The target is the universal stress protein UspA from a Clostridiaceae bacterium.

Target sequence: MNTYRSVLVCVTQQKSCERLIKAGAGLKRKDGTLYVIHVTKENWNFVDNHKDGKALEYLYNQAKSHGADLTILNSDKIPETIAQFAQHYEIELIIAGEGPKGSDNLFIKRLSSLLEGTETEIQIIPS

Starting binder, an 84-residue minibinder: SNNEEIEELFVELIALLIAKSEDSGKLRQLLRRLRKKAKEMPDEDLRRFIRIVFLRLKSYFKQNRIDDRRIKRIFRRVEEKLDQ

This is the structural model for those sequences.
Amino acid sequence: MNTYRSVLVCVTQQKSCERLIKAGAGLKRKDGTLYVIHVTKENWNFVDNHKDGKALEYLYNQAKSHGADLTILNSDKIPETIAQFAQHYEIELIIAGEGPKGSDNLFIKRLSSLLEGTETEIQIIPS
Amino acid sequence: SNNEEIEELFVELIALLIAKSEDSGKLRQLLRRLRKKAKEMPDEDLRRFIRIVFLRLKSYFKQNRIDDRRIKRIFRRVEEKLDQ
């Protein structure tokens, strides 16, 4: 059974993050680090939009309950941003969920291409 | 009050960001909007709002590779006050 020193969980839907975070926690070594990343195209507009706060608070609480380091990044280039994060923090395993039809395929293909030749593994957790 | 202490920490944090940023005008505007919003909210909504702003500021520092010991200490102090 493989265990990893660093696991990165990619969350696209804050409300459905629990299953992915639990999977990452289960694959992580006891002395390893669990990272959770959410990349949004939104900037600072959340200051004026209260309804987004509950979803982000839920994500924060889920990450905190598993001892994970949560990072929320703003970018239009989501696979590139995740790949850069993974290389910077020397991530051994990336976990992502199955998303909406079509978009997940392009995301995973792009992310895999960006990480080609590295030691970083990618696992897709089915719905 | 506890909220005033957290606001002072945010002011200090954003001031440090402004000192390290070429886009200080937007950060000053953000600070004014945050302070106005903080005065308008009931305490329960305010704690959620402060926590979310804190998360976004922390992530902004990571994204821009701002690795400063003073900033990290301020983040820790805010976390401590939010847990109270």

The target's site spans a loop carrying W44, F46, V47 and D48, a helical stretch from H50 to K64, a strand from D69 to N74, and helical residues around Y89. All structures and binding outcomes here are computed predictions, with no affinity measurements behind them. Each mutant is compared with the working design, the best so far, which is initially the starting binder. Mutations always refer to the binder.

## Mutant 1

The mutations are R to K at position 33 and K to R at position 37, in helix 2. The original R33 forms a salt bridge with target D48, and K37 rests against target V47. If both were made, binding would probably be about the same. K33 keeps the bridge, and R37 adds a hydrogen bond to the target's V47 backbone. Preserving both positive charges may explain the tolerance. The working design is unchanged.

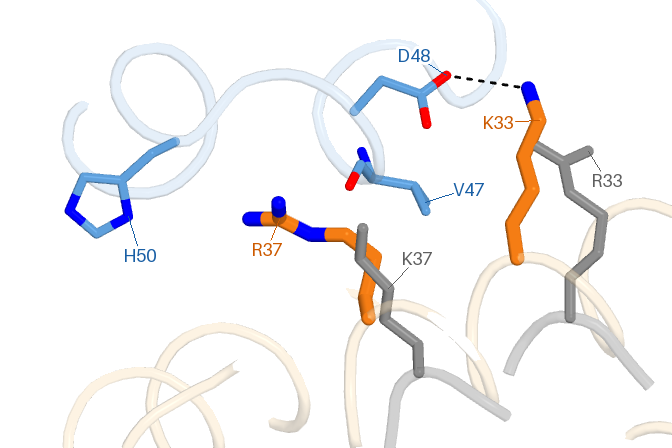
R to K at position 33 and K to R at position 37 near target V47, D48 and H50, with old side chains gray, new ones orange and target residues blue. These views use one predicted model apiece and draw its polar contacts as dashes; some don't hold up in repeat predictions, and the text doesn't count them.

## Mutant 2

Helix 3 receives L to N at position 55 and Y to R at position 60. Binder L55 lies against target Y60, L70 and I72, while the binder's own Y60 only grazes target W44. Owing to this pair, the complex is predicted to weaken, and it is discarded. No reliable binding arrangement emerges. A polar amide probably suits that hydrophobic patch poorly, although the arginine may also contribute.

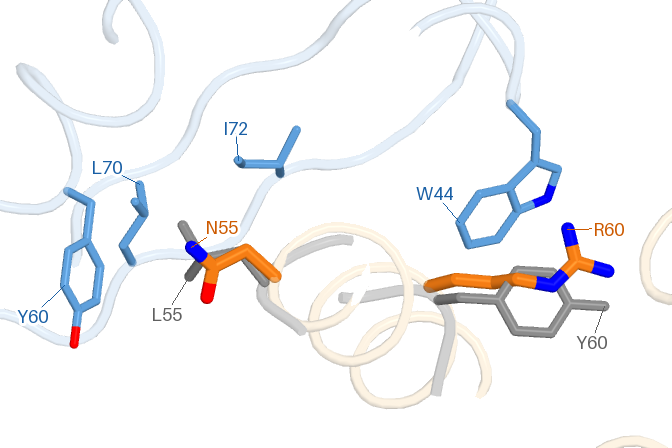
L to N at position 55 and Y to R at position 60, overlaid on the working design's pose beside target W44, Y60, L70 and I72.

## Mutant 3

This mutant combines Q to E at position 29 with R to V at position 51. Binder Q29 has no steady target contact, whereas R51 pairs with target E57 and leans on target Y60. As far as predicted binding goes, the combination is highly beneficial, and it becomes the working design. V51 keeps the tyrosine contact, binder F54 joins it, and binder R47 now pairs with target E57. Valine may let its neighbors settle more favorably, but E29, though making no contact, could share the credit.

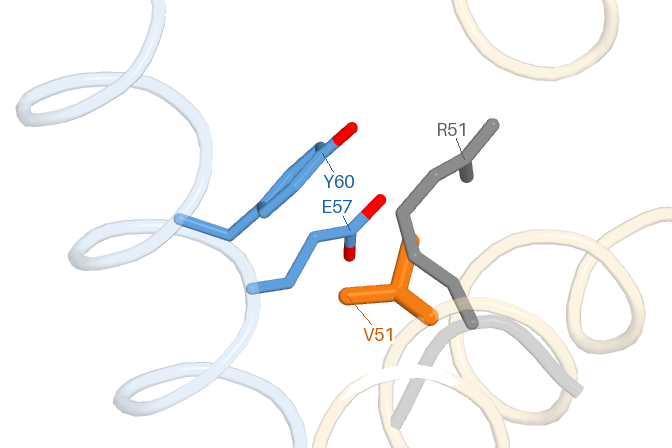
R to V at position 51, with target E57 and Y60.

## Mutant 4

The mutations are K to E at position 37 and F to V at position 49. Binder K37 rests on target V47, which F49 just brushes. If these were introduced, binding would probably be severely compromised, so neither is kept. E37 all but loses its contact, while V49 touches target F46. A negative charge near target D48 may be unfavorable, or the smaller valine may leave the binder's helices poorly supported.

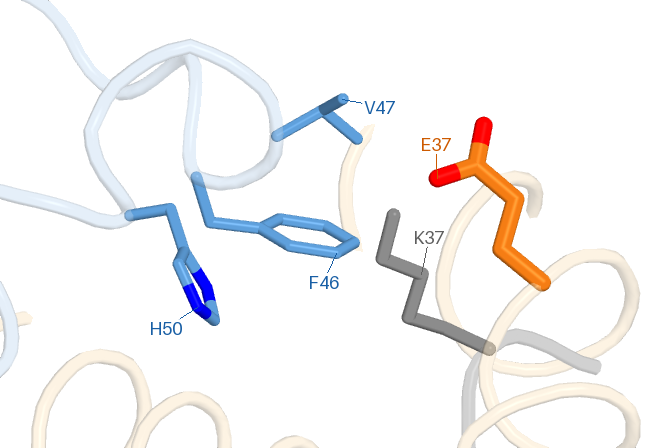
K to E at position 37, with target F46, V47 and H50.

## Mutant 5

The sole mutation is D to Q at position 83, near the binder's C terminus, where the aspartate forms a salt bridge with target K64. Owing to this change, the modelled complex weakens, and the aspartate stays. Q83 still touches the lysine but cannot balance its charge, the likely cause. Binder R47 also loses its bridge to target E57.

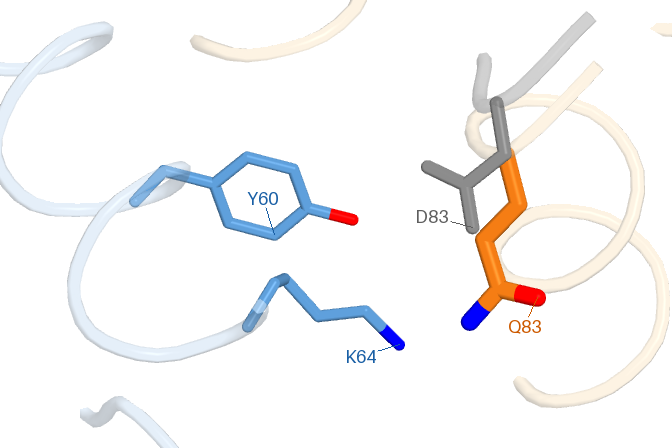
D to Q at position 83, with target Y60 and K64.

## Mutant 6

Here R to I at position 56 accompanies Q to F at position 63. Binder R56 lies on target W44 and F46; Q63 touches target L73 and hydrogen-bonds to the N74 backbone. As far as binding goes, the pair is predicted to be detrimental and is dropped. The binder shifts, I56 retains only W44, and F63 trades the hydrogen bond for packing that extends to target Q84 and F85. Either lost contact could be responsible.

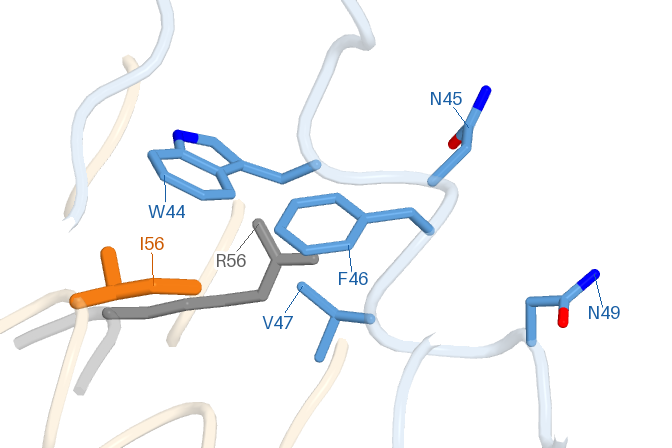
R to I at position 56, with target W44, N45, F46, V47 and N49.

## Mutant 7

The mutations are R to N at position 48 and K to R at position 62. Binder R48 runs along target G53 and K54 and pairs with E57; K62 pairs with target D69 and hydrogen-bonds to T71. If both were made, binding would probably suffer, and they are not retained. R62 reproduces the lysine's contacts, but the short, neutral N48 no longer reaches target E57, making it the likelier cause.

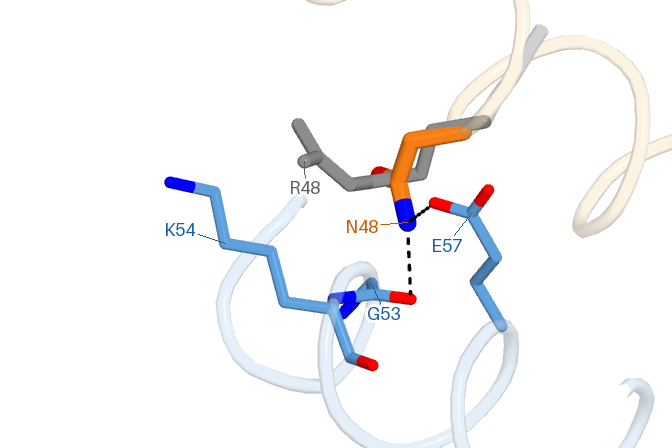
R to N at position 48, with target G53, K54 and E57.

## Mutant 8

This mutant carries V to L at position 51, where the valine sits against target Y60. With this substitution, the complex is expected to weaken, so valine remains. L51 reaches target E57 as well, while binder R47 loses its salt bridge and R48 its packing with that glutamate. The longer side chain may crowd these arginines, consistent with valine also being preferred in the earlier comparison with arginine.

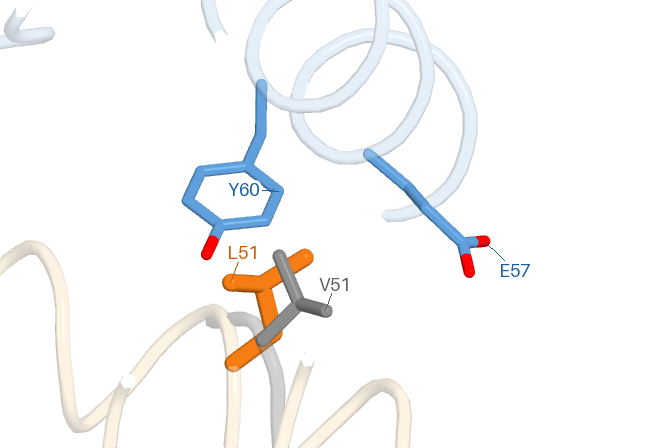
V to L at position 51, with target E57 and Y60.

## Mutant 9

The mutations are R to L at position 48 and L to Q at position 57. Binder R48 bridges to target E57, while L57 makes no lasting target contact. For predicted binding, the pair is strongly detrimental and is set aside. The binder cannot be placed with confidence. Leucine, like asparagine, removes the charge facing target E57, and glutamine may additionally disturb the binder's own packing.

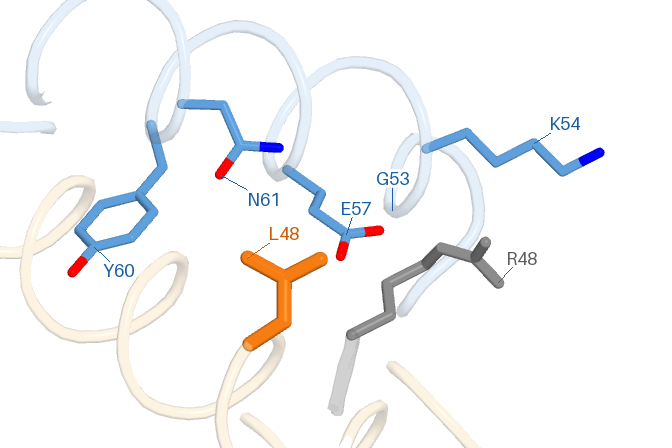
R to L at position 48, overlaid on the working design's pose beside target G53, K54, E57, Y60 and N61.

## Mutant 10

This mutant has S to R at position 59 and Q to R at position 63. Binder S59 and Q63 hydrogen-bond to the target strand's backbone at I72 and N74, respectively. If both became arginine, binding would probably be badly compromised, so the originals stay. No dependable pose is found. Long, charged side chains may not fit where helix 3 approaches the strand so closely.

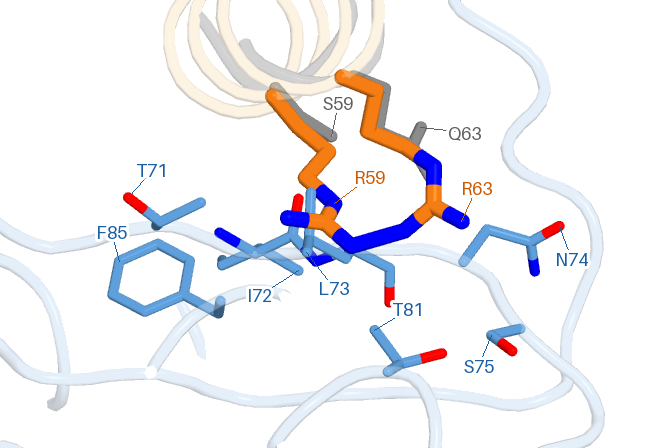
S to R at position 59 and Q to R at position 63, overlaid on the working design's pose beside target T71, I72, L73 and N74.

## Mutant 11

The mutations are F to W at position 49 and K to R at position 58. Binder F49 skims target V47; K58 pairs with target D69 and hydrogen-bonds to the L70 backbone. Owing to these changes, the modelled complex weakens sharply, and neither is adopted. W49 settles against V47, and R58 keeps the backbone bond but loses the salt bridge. That loss may matter, as may the bulk of tryptophan.

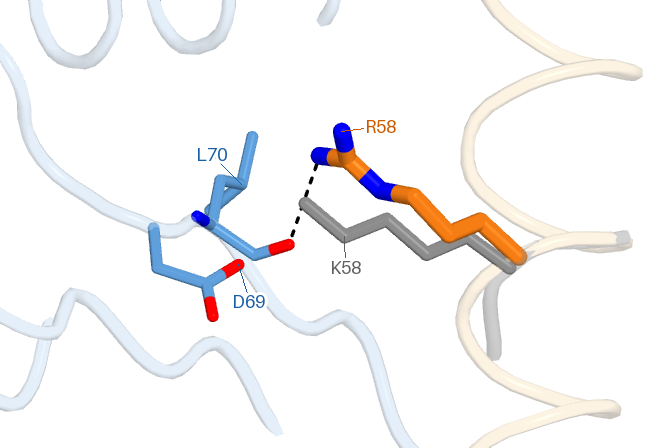
K to R at position 58, with target D69 and L70.

## Mutant 12

The single mutation is S to T at position 59, where serine hydrogen-bonds to the backbone of target I72. As far as binding goes, it is predicted to be detrimental, and serine is kept. T59 preserves the bond and adds packing on target I72 and L73, yet binder K62 loses its bridge to target D69. Even an extra methyl group may nudge the helix out of position.

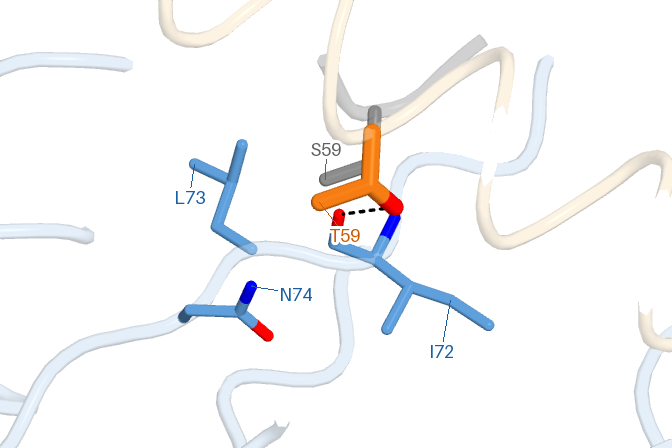
S to T at position 59, with target I72, L73 and N74.

## Mutant 13

Here L to F at position 30 joins I to K at position 52. Binder L30 touches target F46, and I52 lies against target H50 and G53. If both were made, binding would probably be compromised, and they are left out. F30 spreads across target W44, F46 and V47, while K52 gains backbone hydrogen bonds and a bridge to target D52. These gains do not explain the result; partly burying a charge beside target F46 and L56 may outweigh them.

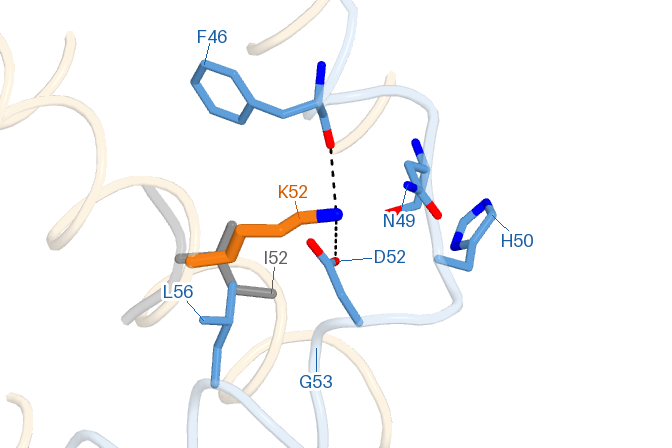
I to K at position 52, with target F46, N49, H50, D52, G53 and L56.

## Mutant 14

The mutations are I to L at position 52 and R to L at position 56. Binder I52 contacts target H50 and G53, and R56 covers target W44 and F46. Owing to this pair, the complex is predicted to strengthen, giving a new working design. L52 fits against target F46, G53 and L56, while binder L56 keeps both aromatic contacts without a charge. Better hydrophobic matching is plausible, though neither mutation is tested alone. Shape may also count, since isoleucine at position 56 missed target F46.

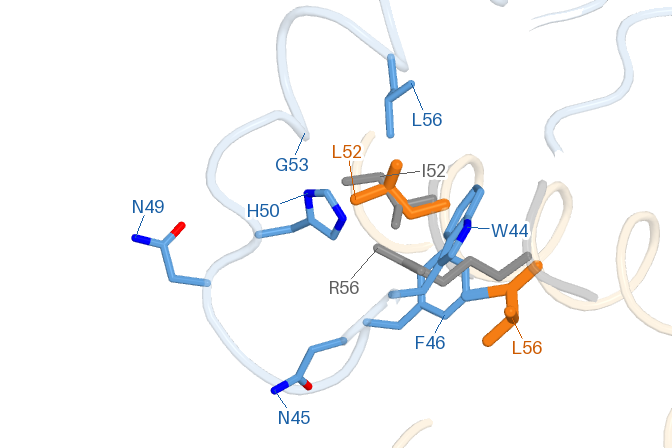
I to L at position 52 and R to L at position 56, with target W44, F46, H50, G53 and L56.

## Mutant 15

This mutant carries E to D at position 79, in helix 4, where the glutamate has a backbone hydrogen bond with target K64. For predicted binding, the change is beneficial, and it enters the working design. D79 keeps that bond and adds one to target Y60, probably because the shorter side chain places its carboxylate well. Binder R65 and D67 engage target H88 and Y89, respectively, while binder K37 leaves target V47.

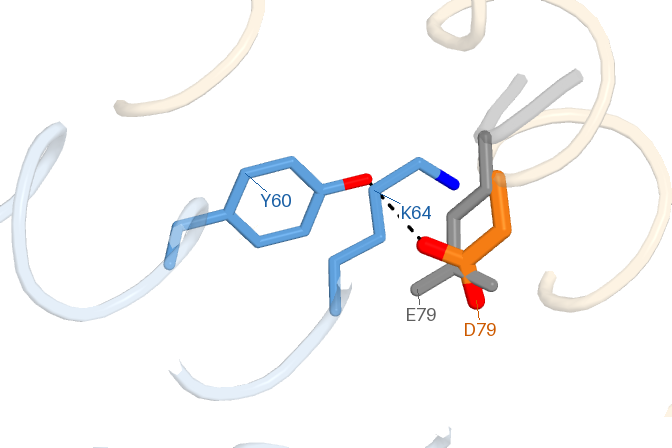
E to D at position 79, with target Y60 and K64.

## Mutant 16

The mutations are M to S at position 41 and K to L at position 58. Binder M41, in a loop, has no stable target contact; K58 holds target D69 and the L70 backbone. If both were made, binding would probably be greatly impaired, so they are discarded. Neither new residue steadily touches the target, and the binder docks differently. Losing the lysine's polar anchor is a likely cause, though serine may contribute.

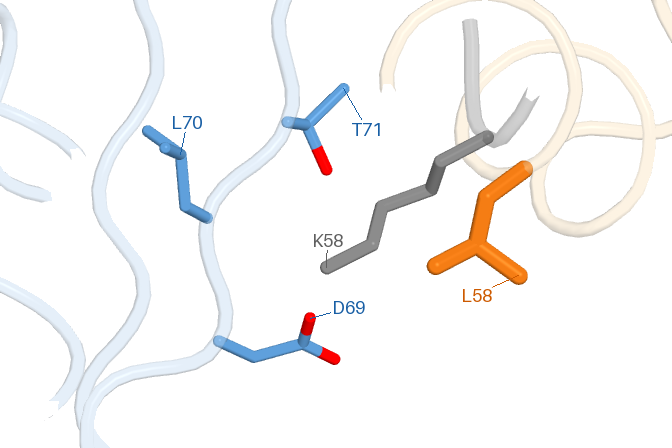
K to L at position 58, with target D69, L70 and T71.

## Mutant 17

This mutant combines R to K at position 32 with V to A at position 53. Binder R32 makes no consistent target contact, and V53 only grazes target F46. With these changes, the modelled complex weakens greatly, and the working design stands. A53 packs against F46, while binder D67 loses its hydrogen bond to target Y89. The contacts hardly explain so large an effect; alanine may leave a gap within the binder.

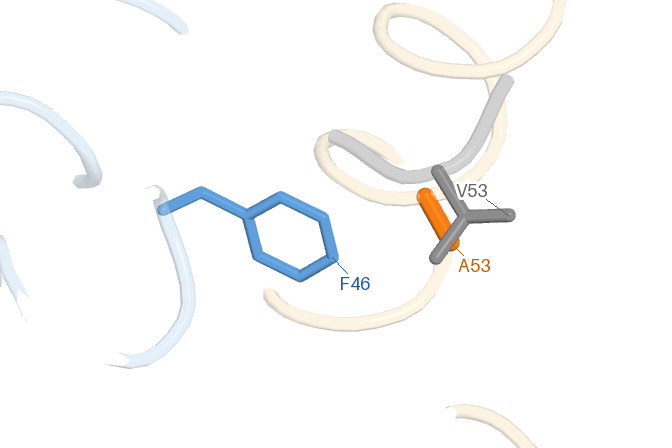
V to A at position 53, with target F46.

## Mutant 18

Helix 2 receives L to E at position 27 and L to M at position 31. Neither leucine steadily contacts the target. As far as predicted binding goes, the pair is strongly detrimental and is not kept. The replacements make no steady contact either, but binder R47, L55 and K58 lose interactions with target N61, W44 and L70, respectively. The effect appears indirect, perhaps through disturbed helix packing.

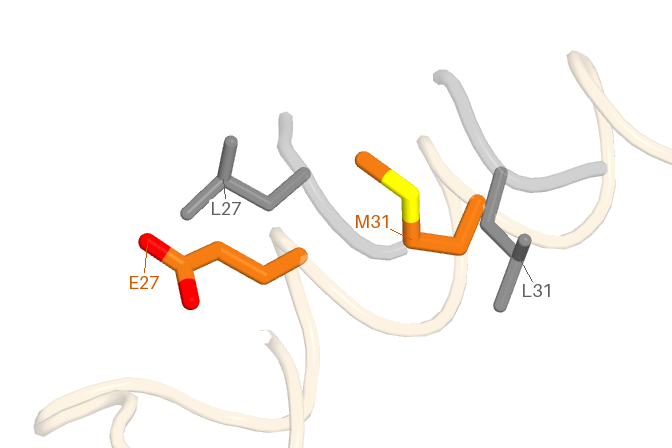
L to E at position 27 and L to M at position 31, with no target residue close enough to draw.

## Final design and target preferences

The best design is mutant 15, which carries Q to E at position 29, R to V at position 51, I to L at position 52, R to L at position 56 and E to D at position 79. It is predicted to bind far better than the starting binder, through a confidently modelled interface.

Final sequence: SNNEEIEELFVELIALLIAKSEDSGKLRELLRRLRKKAKEMPDEDLRRFIVLVFLLLKSYFKQNRIDDRRIKRIFRRVDEKLDQ

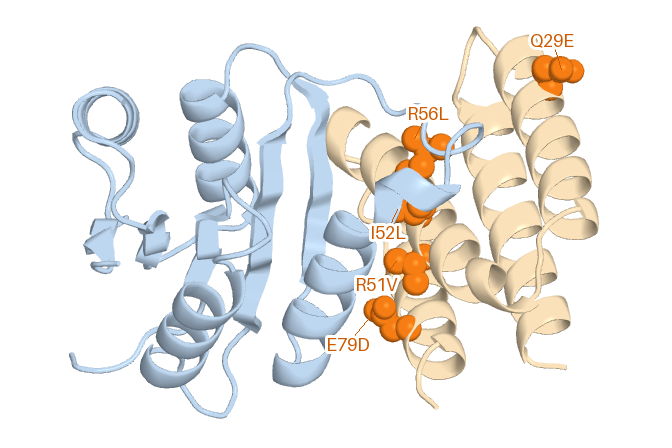
The final complex, with the target pale blue, the binder pale orange and side chains that differ from the start as orange spheres.

The predictions favor a hydrophobic center on helix 3. Leucines at binder positions 52, 55 and 56 together cover target W44, F46, L56, Y60, L70 and I72, while a compact valine at 51 and phenylalanine at 54 meet target Y60.

Around this center, the predictions favor complementary charges and hydrogen bonds. Binder R47 and R48 face target E57, K58 and K62 face target D69, and R33 or a lysine faces target D48. Aspartates at binder positions 79 and 83 serve target Y60 and K64, while binder R65 and D67 meet target H88 and Y89. Beside the target strand, a small serine at 59 and glutamine at 63 are preferred.

The models disfavor enlarging binder positions 51 or 59 and neutralizing position 83. Paired mutations also suggest avoiding polar residues at 52 or 55, loss of R48 or K58, and changes to hydrophobic residues that may support the fold, such as L27, F49 and V53. Additional contacts alone do not reliably improve predicted binding.